# Reshaping a minibinder against a Streptomyces activator domain

The surface that the binder covered was mostly helical, with an exposed tryptophan at one end and leucines scattered among polar and charged side chains. It belonged to a bacterial transcriptional activator domain-containing protein from Streptomyces. All structures and changes in binding described here came from computation, not experiment.

Target: MPTGPLLDTEILGIEEGRARALELRVEADLRLGRHADLIGELRMLVARHPLHESFHAQLMIALCRSGHNWRALEVYQQLRATLVGELGVEPSGRIQRLHQEVLNGDQGRLSDSSPEPELLLRAG

Starting binder: MSRREEILEVLEEAEDFLEEAAEFVEEAERRGDRKAERLLNNILVDAYRVQYALRKLLDDEDDDDDDNDEEIFEKVVEAFSRLKAIFEAYLESR

The predicted pose of the binder on its target:
């Protein structure tokens, strides 16, 4: 409901706050092992927020924990295409490191048992 | 053909391969064929590794030792050839 500059600014602030709250809730649910239940919601979140790297990272983690590593790589590819195409920038270092972890098959950082796994090249 | 043109050609082939292989993962998922799903997932992850390596070669062209880049490119092409052979064997056996 667009009504003017001041109200539009308040609506943007509310929407930013909602996105942050959703990010925190999803993070808590991932820590609780609820990754399979989150995939549908996260797909909707990335569709609504196509430049939001944290939602994409959370979707990638949920997919990897569900055994769908190649789909996590597909999510990264789409995010990269959107960032490059719309903003002319590469993804941040955080999600680039997650991308390499998925490529190497090491998901220790995606569980609470392994804080910083080393990146490994598996191509033969 | 220049090295850059060769890398771009293989990159395009890898991207086409990714699109084709992904269709068969979706088919295997619909059938509930977990063995095919696991094989195809591994094939697709390896294809993304090929894509990543080729993009790195393109990005580093100004600062790299030409002999080292040629060795890396040859290994990536060999790995991609093996990957295509594995995928073709799957297509014949399914």
């Amino acid at each position: 409901m667009p009504t003017g500059p001041l109200l539009d600014t308040e609506i943007l602030g509310i929407e930013e706050g909602r996105a942050r709250a959703l990010e925190l809730r999803v993070e808590a649910d991932l820590r609780l092992g609820r990754h399979a239940d989150l995939i549908g919601e996260l797909r909707m979140l990335v569709a609504r927020h196509p430049l939001h790297e944290s939602f994409h990272a959370q979707l990638m983690i949920a997919l990897c924990r569900s055994g769908h590593n190649w789909r996590a790589l597909e999510v990264y590819q789409q995010l990269r295409a959107t960032l490059v195409g719309e903003l002319g920038v590469e993804p941040s270092g955080r999600i680039q490191r997650l991308h390499q972890e998925v490529l190497n098959g090491d998901q220790g950082r995606l569980s609470d048992s392994s804080p910083e796994p080393e990146l490994l090249l598996r191509a033969g | 053909m220049s090295r850059r043109e060769e890398i771009l050609e293989v990159l395009e082939e890898a991207e086409d391969f990714l699109e084709e292989a992904a269709e068969f993962v979706e088919e295997a998922e619909r059938r509930g064929d977990r063995k095919a799903e696991r094989l195809l997932n591994n094939i697709l992850v390896d294809a993304y590794r090929v894509q990543y390596a080729l993009r790195k070669l393109l990005d580093d062209e100004d600062d790299d030792d030409d002999d080292n880049d040629e060795e890396i490119f040859e290994k990536v092409v060999e790995a991609f050839s093996r990957l295509k052979a594995i995928f073709e064997a799957y297509l014949e056996s399914r």

The 94-residue binder laid its second helix across this surface, while its first helix helped enclose the target's Trp70 and formed a salt bridge to Arg71. Each variant carried mutations in the binder and was compared with the best design so far, initially the starting sequence.

## Beside the target's tryptophan

Changing asparagine 41 to isoleucine and arginine 55 to histidine made the binder far less likely to bind, by the model. In the second helix, Asn41 had hydrogen-bonded to the backbone of the target's Asn69 and Trp70, while Arg55 had bonded to its Gln77. Isoleucine's side chain cannot hydrogen-bond and histidine has a shorter reach, but no reliable complex emerged to show what mattered.

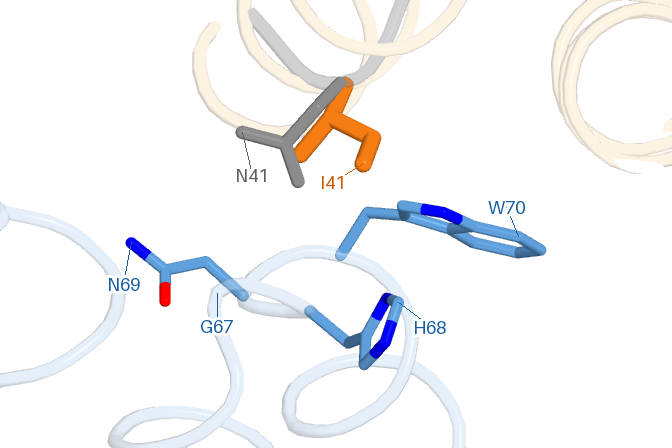
Asparagine 41 (old side chain, gray) to isoleucine (new, orange), overlaid on the earlier pose near target residues Asn69 and Trp70 (blue). Throughout, dashed lines are the polar contacts of just the one model drawn; a bond that most other predictions lack is treated as absent in the text.

With asparagine 41 to serine and glutamine 51 to asparagine, computed binding went up, and this became the best design so far. Ser41 hydrogen-bonded to the target's Trp70, while position 51 still only grazed its Gln77. The binder shifted, adding packing between its Tyr48 and the target's Glu74 but losing that between its Arg49 and the target's Leu103. The small serine may have suited the space beside the tryptophan, although neither mutation was tested alone.

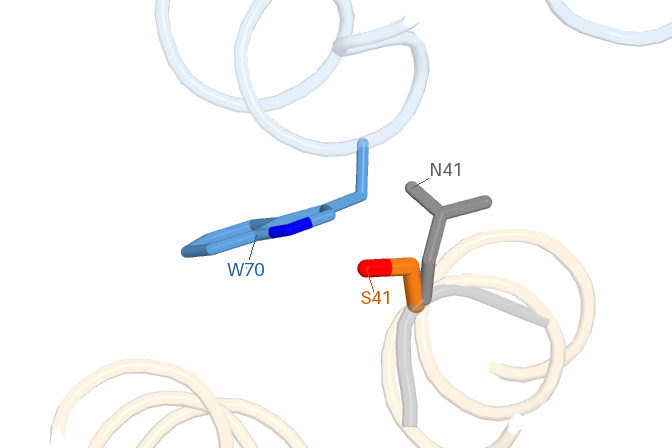
Asparagine 41 to serine by the target's Trp70, with the old binder overlaid on the new pose.

## The central helix and the target's leucines

A variant with arginine 49 to valine and lysine 75 to histidine ranked far worse, and the model could not place it with confidence. Arg49 had hydrogen-bonded to the backbone of the target's Leu103 and rested on Leu120, a reach that short, nonpolar valine lacks. Lys75, in the binder's third helix, had made no lasting contact, so suspicion fell on position 49.

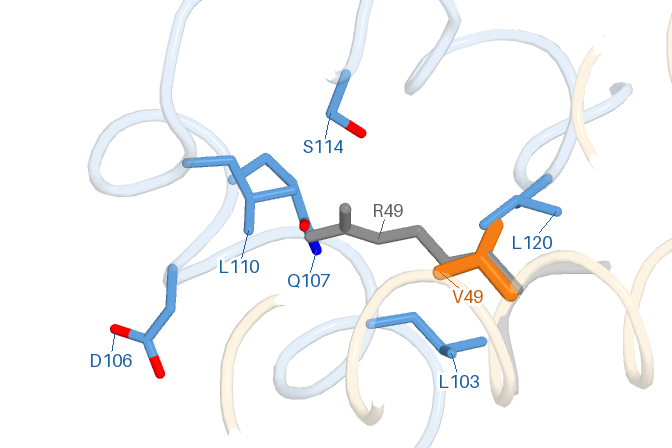
Arginine 49 to valine, overlaid on the earlier pose near the target's Leu103 and Leu120.

Tyrosine 48 to lysine, together with tyrosine 52 to isoleucine, came out far behind in the prediction. Tyr48 had covered the target's Leu73, Glu74 and Gln77, while Tyr52 had lain against its His99 and Leu103 and hydrogen-bonded to Gln100. No dependable pose was found, plausibly because neither replacement offered a broad ring with a polar tip.

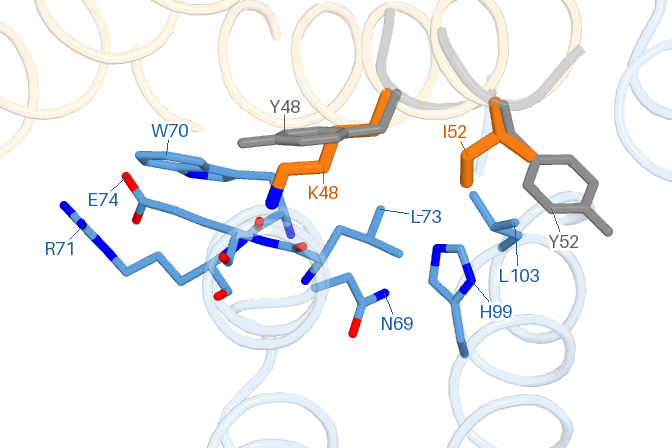
Tyrosine 48 to lysine and tyrosine 52 to isoleucine, overlaid on the earlier pose near the target's Leu73, Glu74, His99 and Leu103.

Pairing arginine 49 to valine with arginine 82 to tyrosine sent computed binding far down, again without a trustworthy pose. The binder's Arg82 had only brushed the target's Pro115. Valine 49 had now fared badly with different partners, strengthening the inference that the arginine's backbone bond mattered.

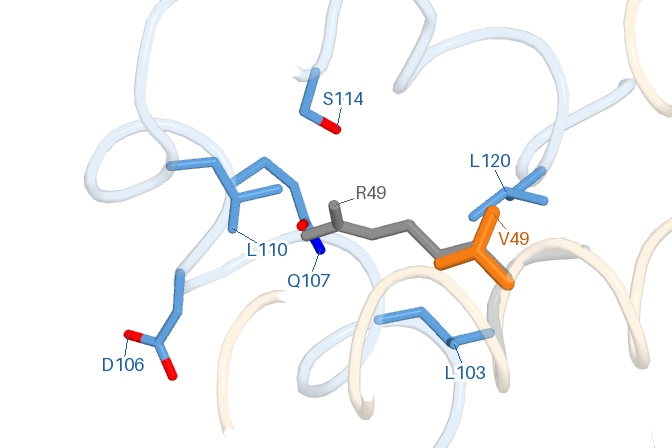
Arginine 49 to valine, overlaid on the earlier pose beside the target's Leu103, Gln107 and Leu120.

## The edges of the interface

Glutamate 19 to arginine and aspartate 60 to lysine ranked better and were carried into the best design so far. Neither acid had touched the target steadily. Afterwards, first-helix Arg19 still did not, and Lys60, in a binder loop, only skimmed the target's Arg122 and Ala123.

The pose moved, however, bringing the binder's Asn42 and Val45 against the target's loop at Gln107, with Asn42 also meeting Gly108. Reducing the binder's considerable negative charge may have helped, but the mutated residues' own contacts did not explain the gain.

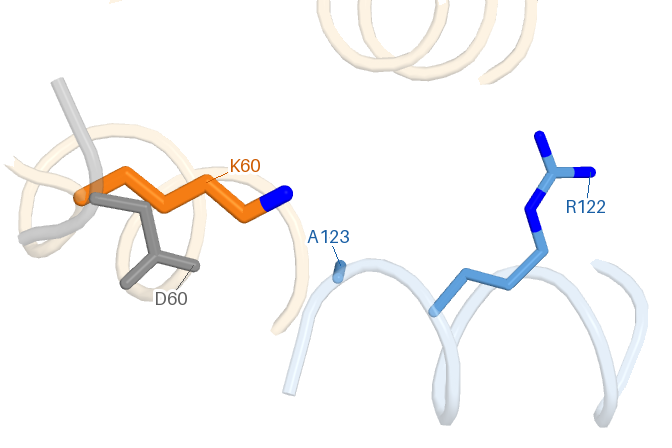
Aspartate 60 to lysine near the target's Arg122 and Ala123.

## From the tryptophan to the polar rim

The variant with serine 41 to glutamine and tyrosine 52 to asparagine was far less likely to bind, by the model. Gln41 leaned on the target's Trp70 without serine's hydrogen bond. Asn52 hardly reached its Leu103 and gave up His99 and Gln100. The binder also slid out of its new loop contacts, which a fresh salt bridge from its Glu26 to the target's Arg71 apparently could not offset.

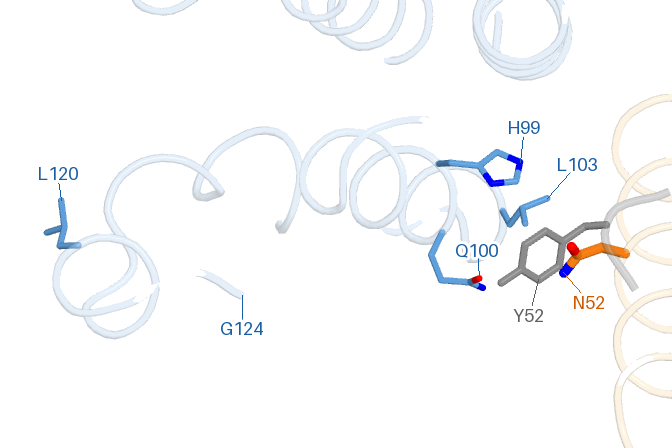
Tyrosine 52 to asparagine near the target's His99, Gln100 and Leu103.

Computed binding also fell steeply with serine 41 to glutamine and arginine 55 to glutamine. Gln41 again traded a hydrogen bond for packing on the target's Trp70. Arg55 had lain against the target's Arg80, which Gln55 scarcely reached. Removing that like-charge pairing might have been expected to help, but packing went with it, and the binder's loop contacts loosened.

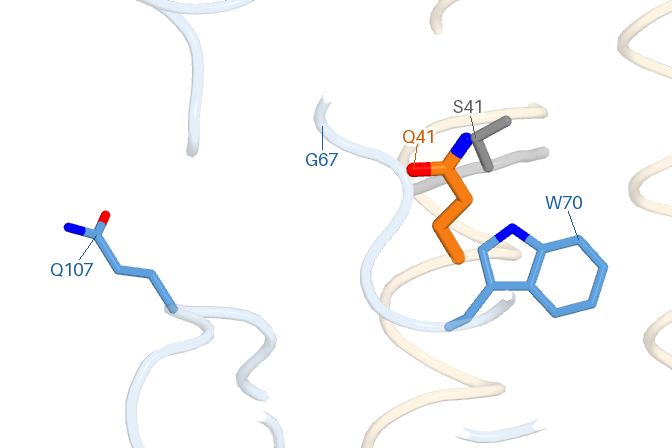
Serine 41 to glutamine beside the target's Gly67, Trp70 and Gln107.

Alanine 22 to lysine with arginine 55 to glutamine came out behind in the prediction. Lys22 kept the first helix's contact with the target's Trp70 and added a salt bridge to its Glu74. Gln55 made no stable contact, though, and the binder's Asn42 and Val45 left the target's Gln107. An attractive charge pair did not guarantee a better interface.

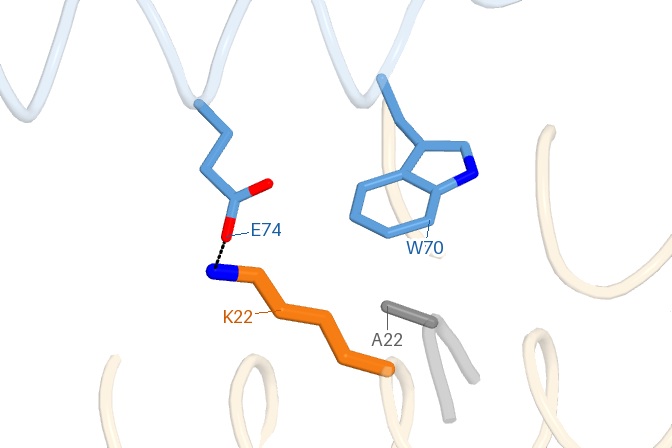
Alanine 22 to lysine beside the target's Trp70 and Glu74.

Valine 25 to isoleucine plus serine 41 to glutamine ranked worse. Ile25 packed on the target's Trp70 as valine had, and Gln41 now hydrogen-bonded to the target's backbone at Gly67, Asn69 and Trp70. Yet the binder shifted and lost contacts at the target's Gln107 and Gly108, suggesting that extra bulk here was accommodated at a cost elsewhere.

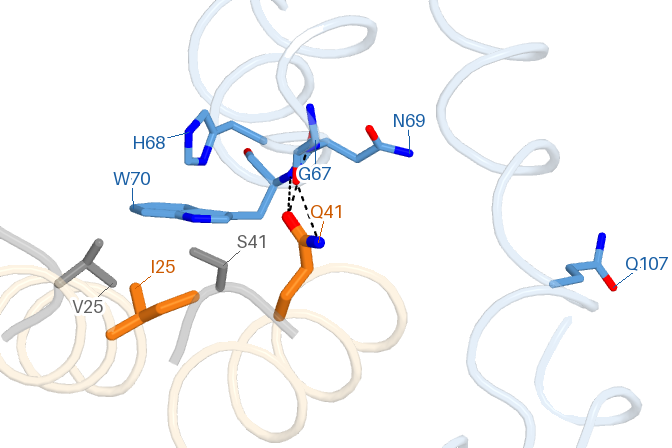
Valine 25 to isoleucine and serine 41 to glutamine around the target's Gly67, Asn69 and Trp70.

Combining alanine 22 to lysine with serine 41 to glutamine left the design far behind in the prediction. Lys22 again bridged to the target's Glu74, but serine's bond to its Trp70 vanished and the binder's hold on the loop weakened. Two longer side chains may have crowded the tryptophan.

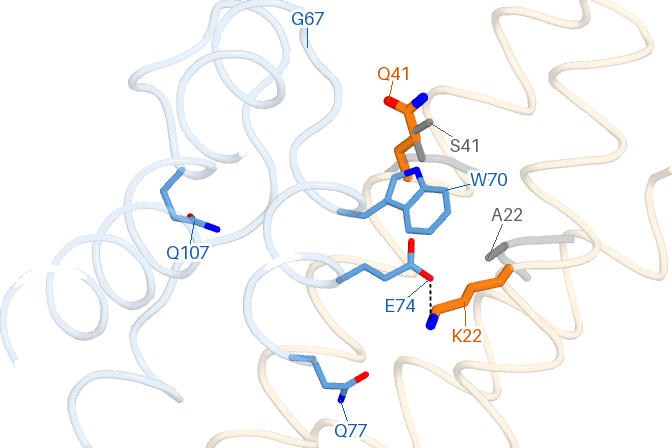
Alanine 22 to lysine and serine 41 to glutamine near the target's Trp70 and Glu74.

Asparagine 51 to leucine with arginine 55 to glutamine left computed binding about level, so the best design so far stayed. Leu51 packed on the target's Gln77, which asparagine had only grazed, and Gln55 exchanged contact with its Arg80 for a hydrogen bond to Gln77. These gains perhaps balanced the loop contacts lost by the binder's Asn42 and Val45. Evidently neither those contacts nor Arg55 was indispensable in the model.

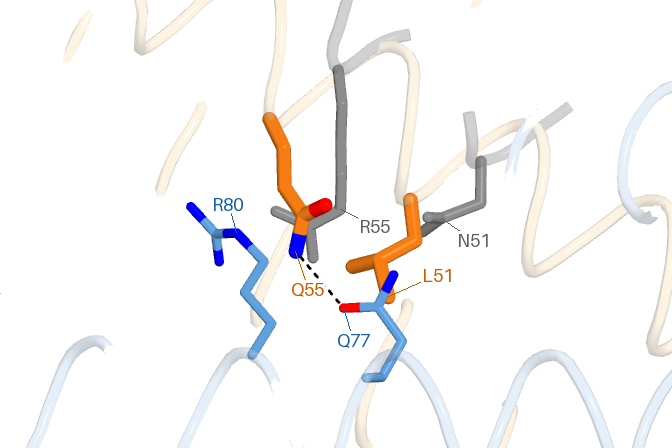
Asparagine 51 to leucine and arginine 55 to glutamine near the target's Gln77 and Arg80.

With serine 41 to glutamine and asparagine 51 to leucine, the variant ranked far worse. Gln41 bonded to the target's His68 while packing on Trp70, and Leu51 found no steady partner. The shifted pose took the binder's Ala22 and Val25 off the tryptophan, which its Leu18 met instead. Every variant containing Gln41 had lost ground, implicating its length, although it was never tested alone.

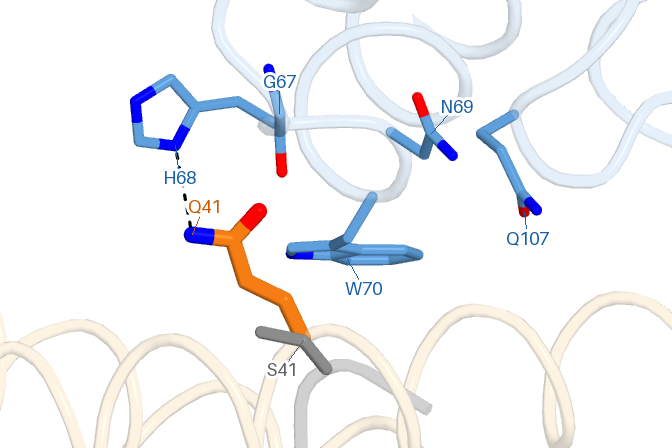
Serine 41 to glutamine beside the target's His68 and Trp70.

## The target's loop and its neighbors

Glutamate 15 to glutamine and arginine 49 to lysine made binding far less likely, by the model. Position 15, in the first helix, lost only a glancing contact with the target's Gln77. In the best design so far, Arg49 hydrogen-bonded to the target's backbone at Leu103, Gly105 and Gln107, whereas Lys49 kept just the Leu103 bond. The pose changed around the target's Trp70 too. Positive charge alone seemed insufficient, probably because lysine's single amine cannot span carbonyls as arginine's forked tip does.

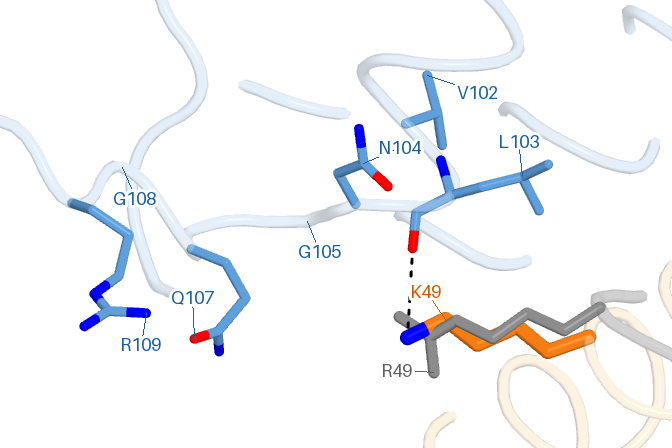
Arginine 49 to lysine near the target's Leu103, Gly105 and Gln107.

Computed binding went down with aspartate 46 to leucine and glutamate 71 to aspartate. The binder's Asp46 had hydrogen-bonded to the backbone of the target's Arg109 and Leu110 and to Ser114. Leucine, unable to accept such bonds, made no persistent contact, and neighboring loop contacts disappeared. Binder position 71 had no steady target contact either way, making Asp46 the likelier loss.

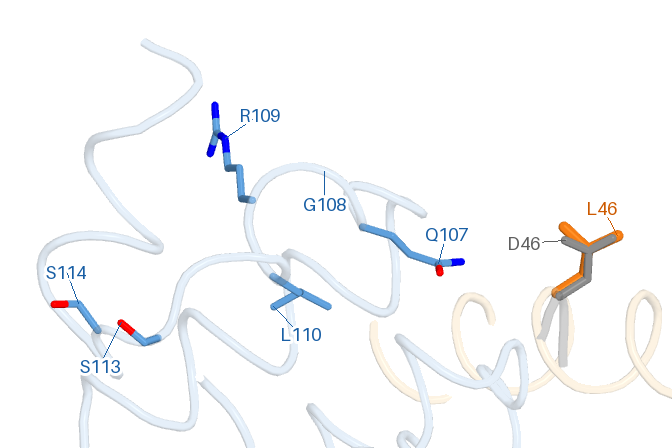
Aspartate 46 to leucine beside the target's Arg109, Leu110 and Ser114.

Asparagine 51 to tyrosine with isoleucine 86 to leucine ranked far worse. Tyr51 gained packing on the target's Gln77, but third-helix Leu86 lost isoleucine's contact with its Leu110, and the binder shifted away from Gln107 and Gly108. Either the bulky ring or the altered branching could have been responsible.

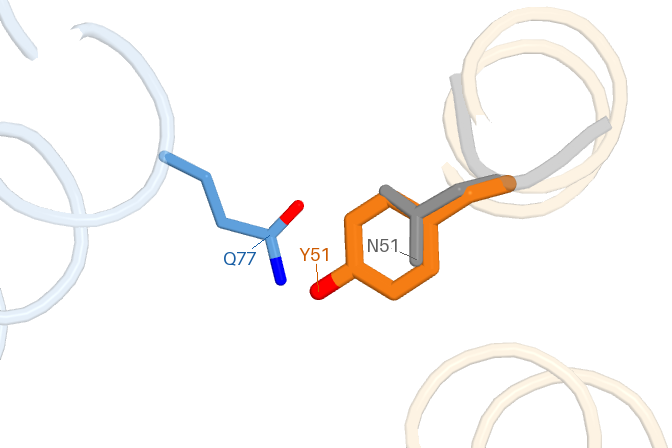
Asparagine 51 to tyrosine beside the target's Gln77.

## The whole interface

The best design overall carried glutamate 19 to arginine, asparagine 41 to serine, glutamine 51 to asparagine and aspartate 60 to lysine. It ranked far better than the start and had a confidently predicted interface.

Final binder: MSRREEILEVLEEAEDFLREAAEFVEEAERRGDRKAERLLSNILVDAYRVNYALRKLLDKEDDDDDDNDEEIFEKVVEAFSRLKAIFEAYLESR

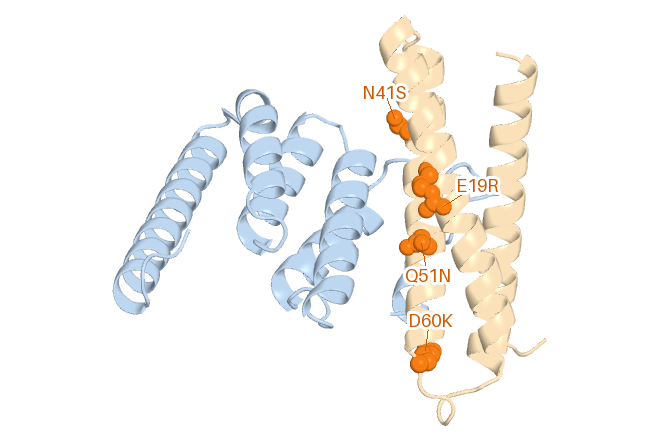
The final complex, with the target pale blue, the binder pale orange and the side chains that differ from the start as orange spheres.

The predictions favored compact binder side chains around the target's Trp70: Ala22, Val25, Leu44 and Val45 for packing, with a small, polar Ser41. Along the central helix they favored the rings of Tyr48 and Tyr52 over the target's Leu73 and Leu103. At the target's loop they favored hydrogen-bonding partners for exposed backbone, particularly the binder's Arg49 and Asp46, supported by Asn42 and nonpolar Ile86. Binder positions 51 and 55 tolerated leucine and glutamine together.

Since mutations came in pairs, individual preferences remained inferences. On that basis, the predictions argued against isoleucine or glutamine at binder position 41, valine or lysine at 49, leucine at 46, losing the tyrosines, and adding a local contact at the expense of the overall fit.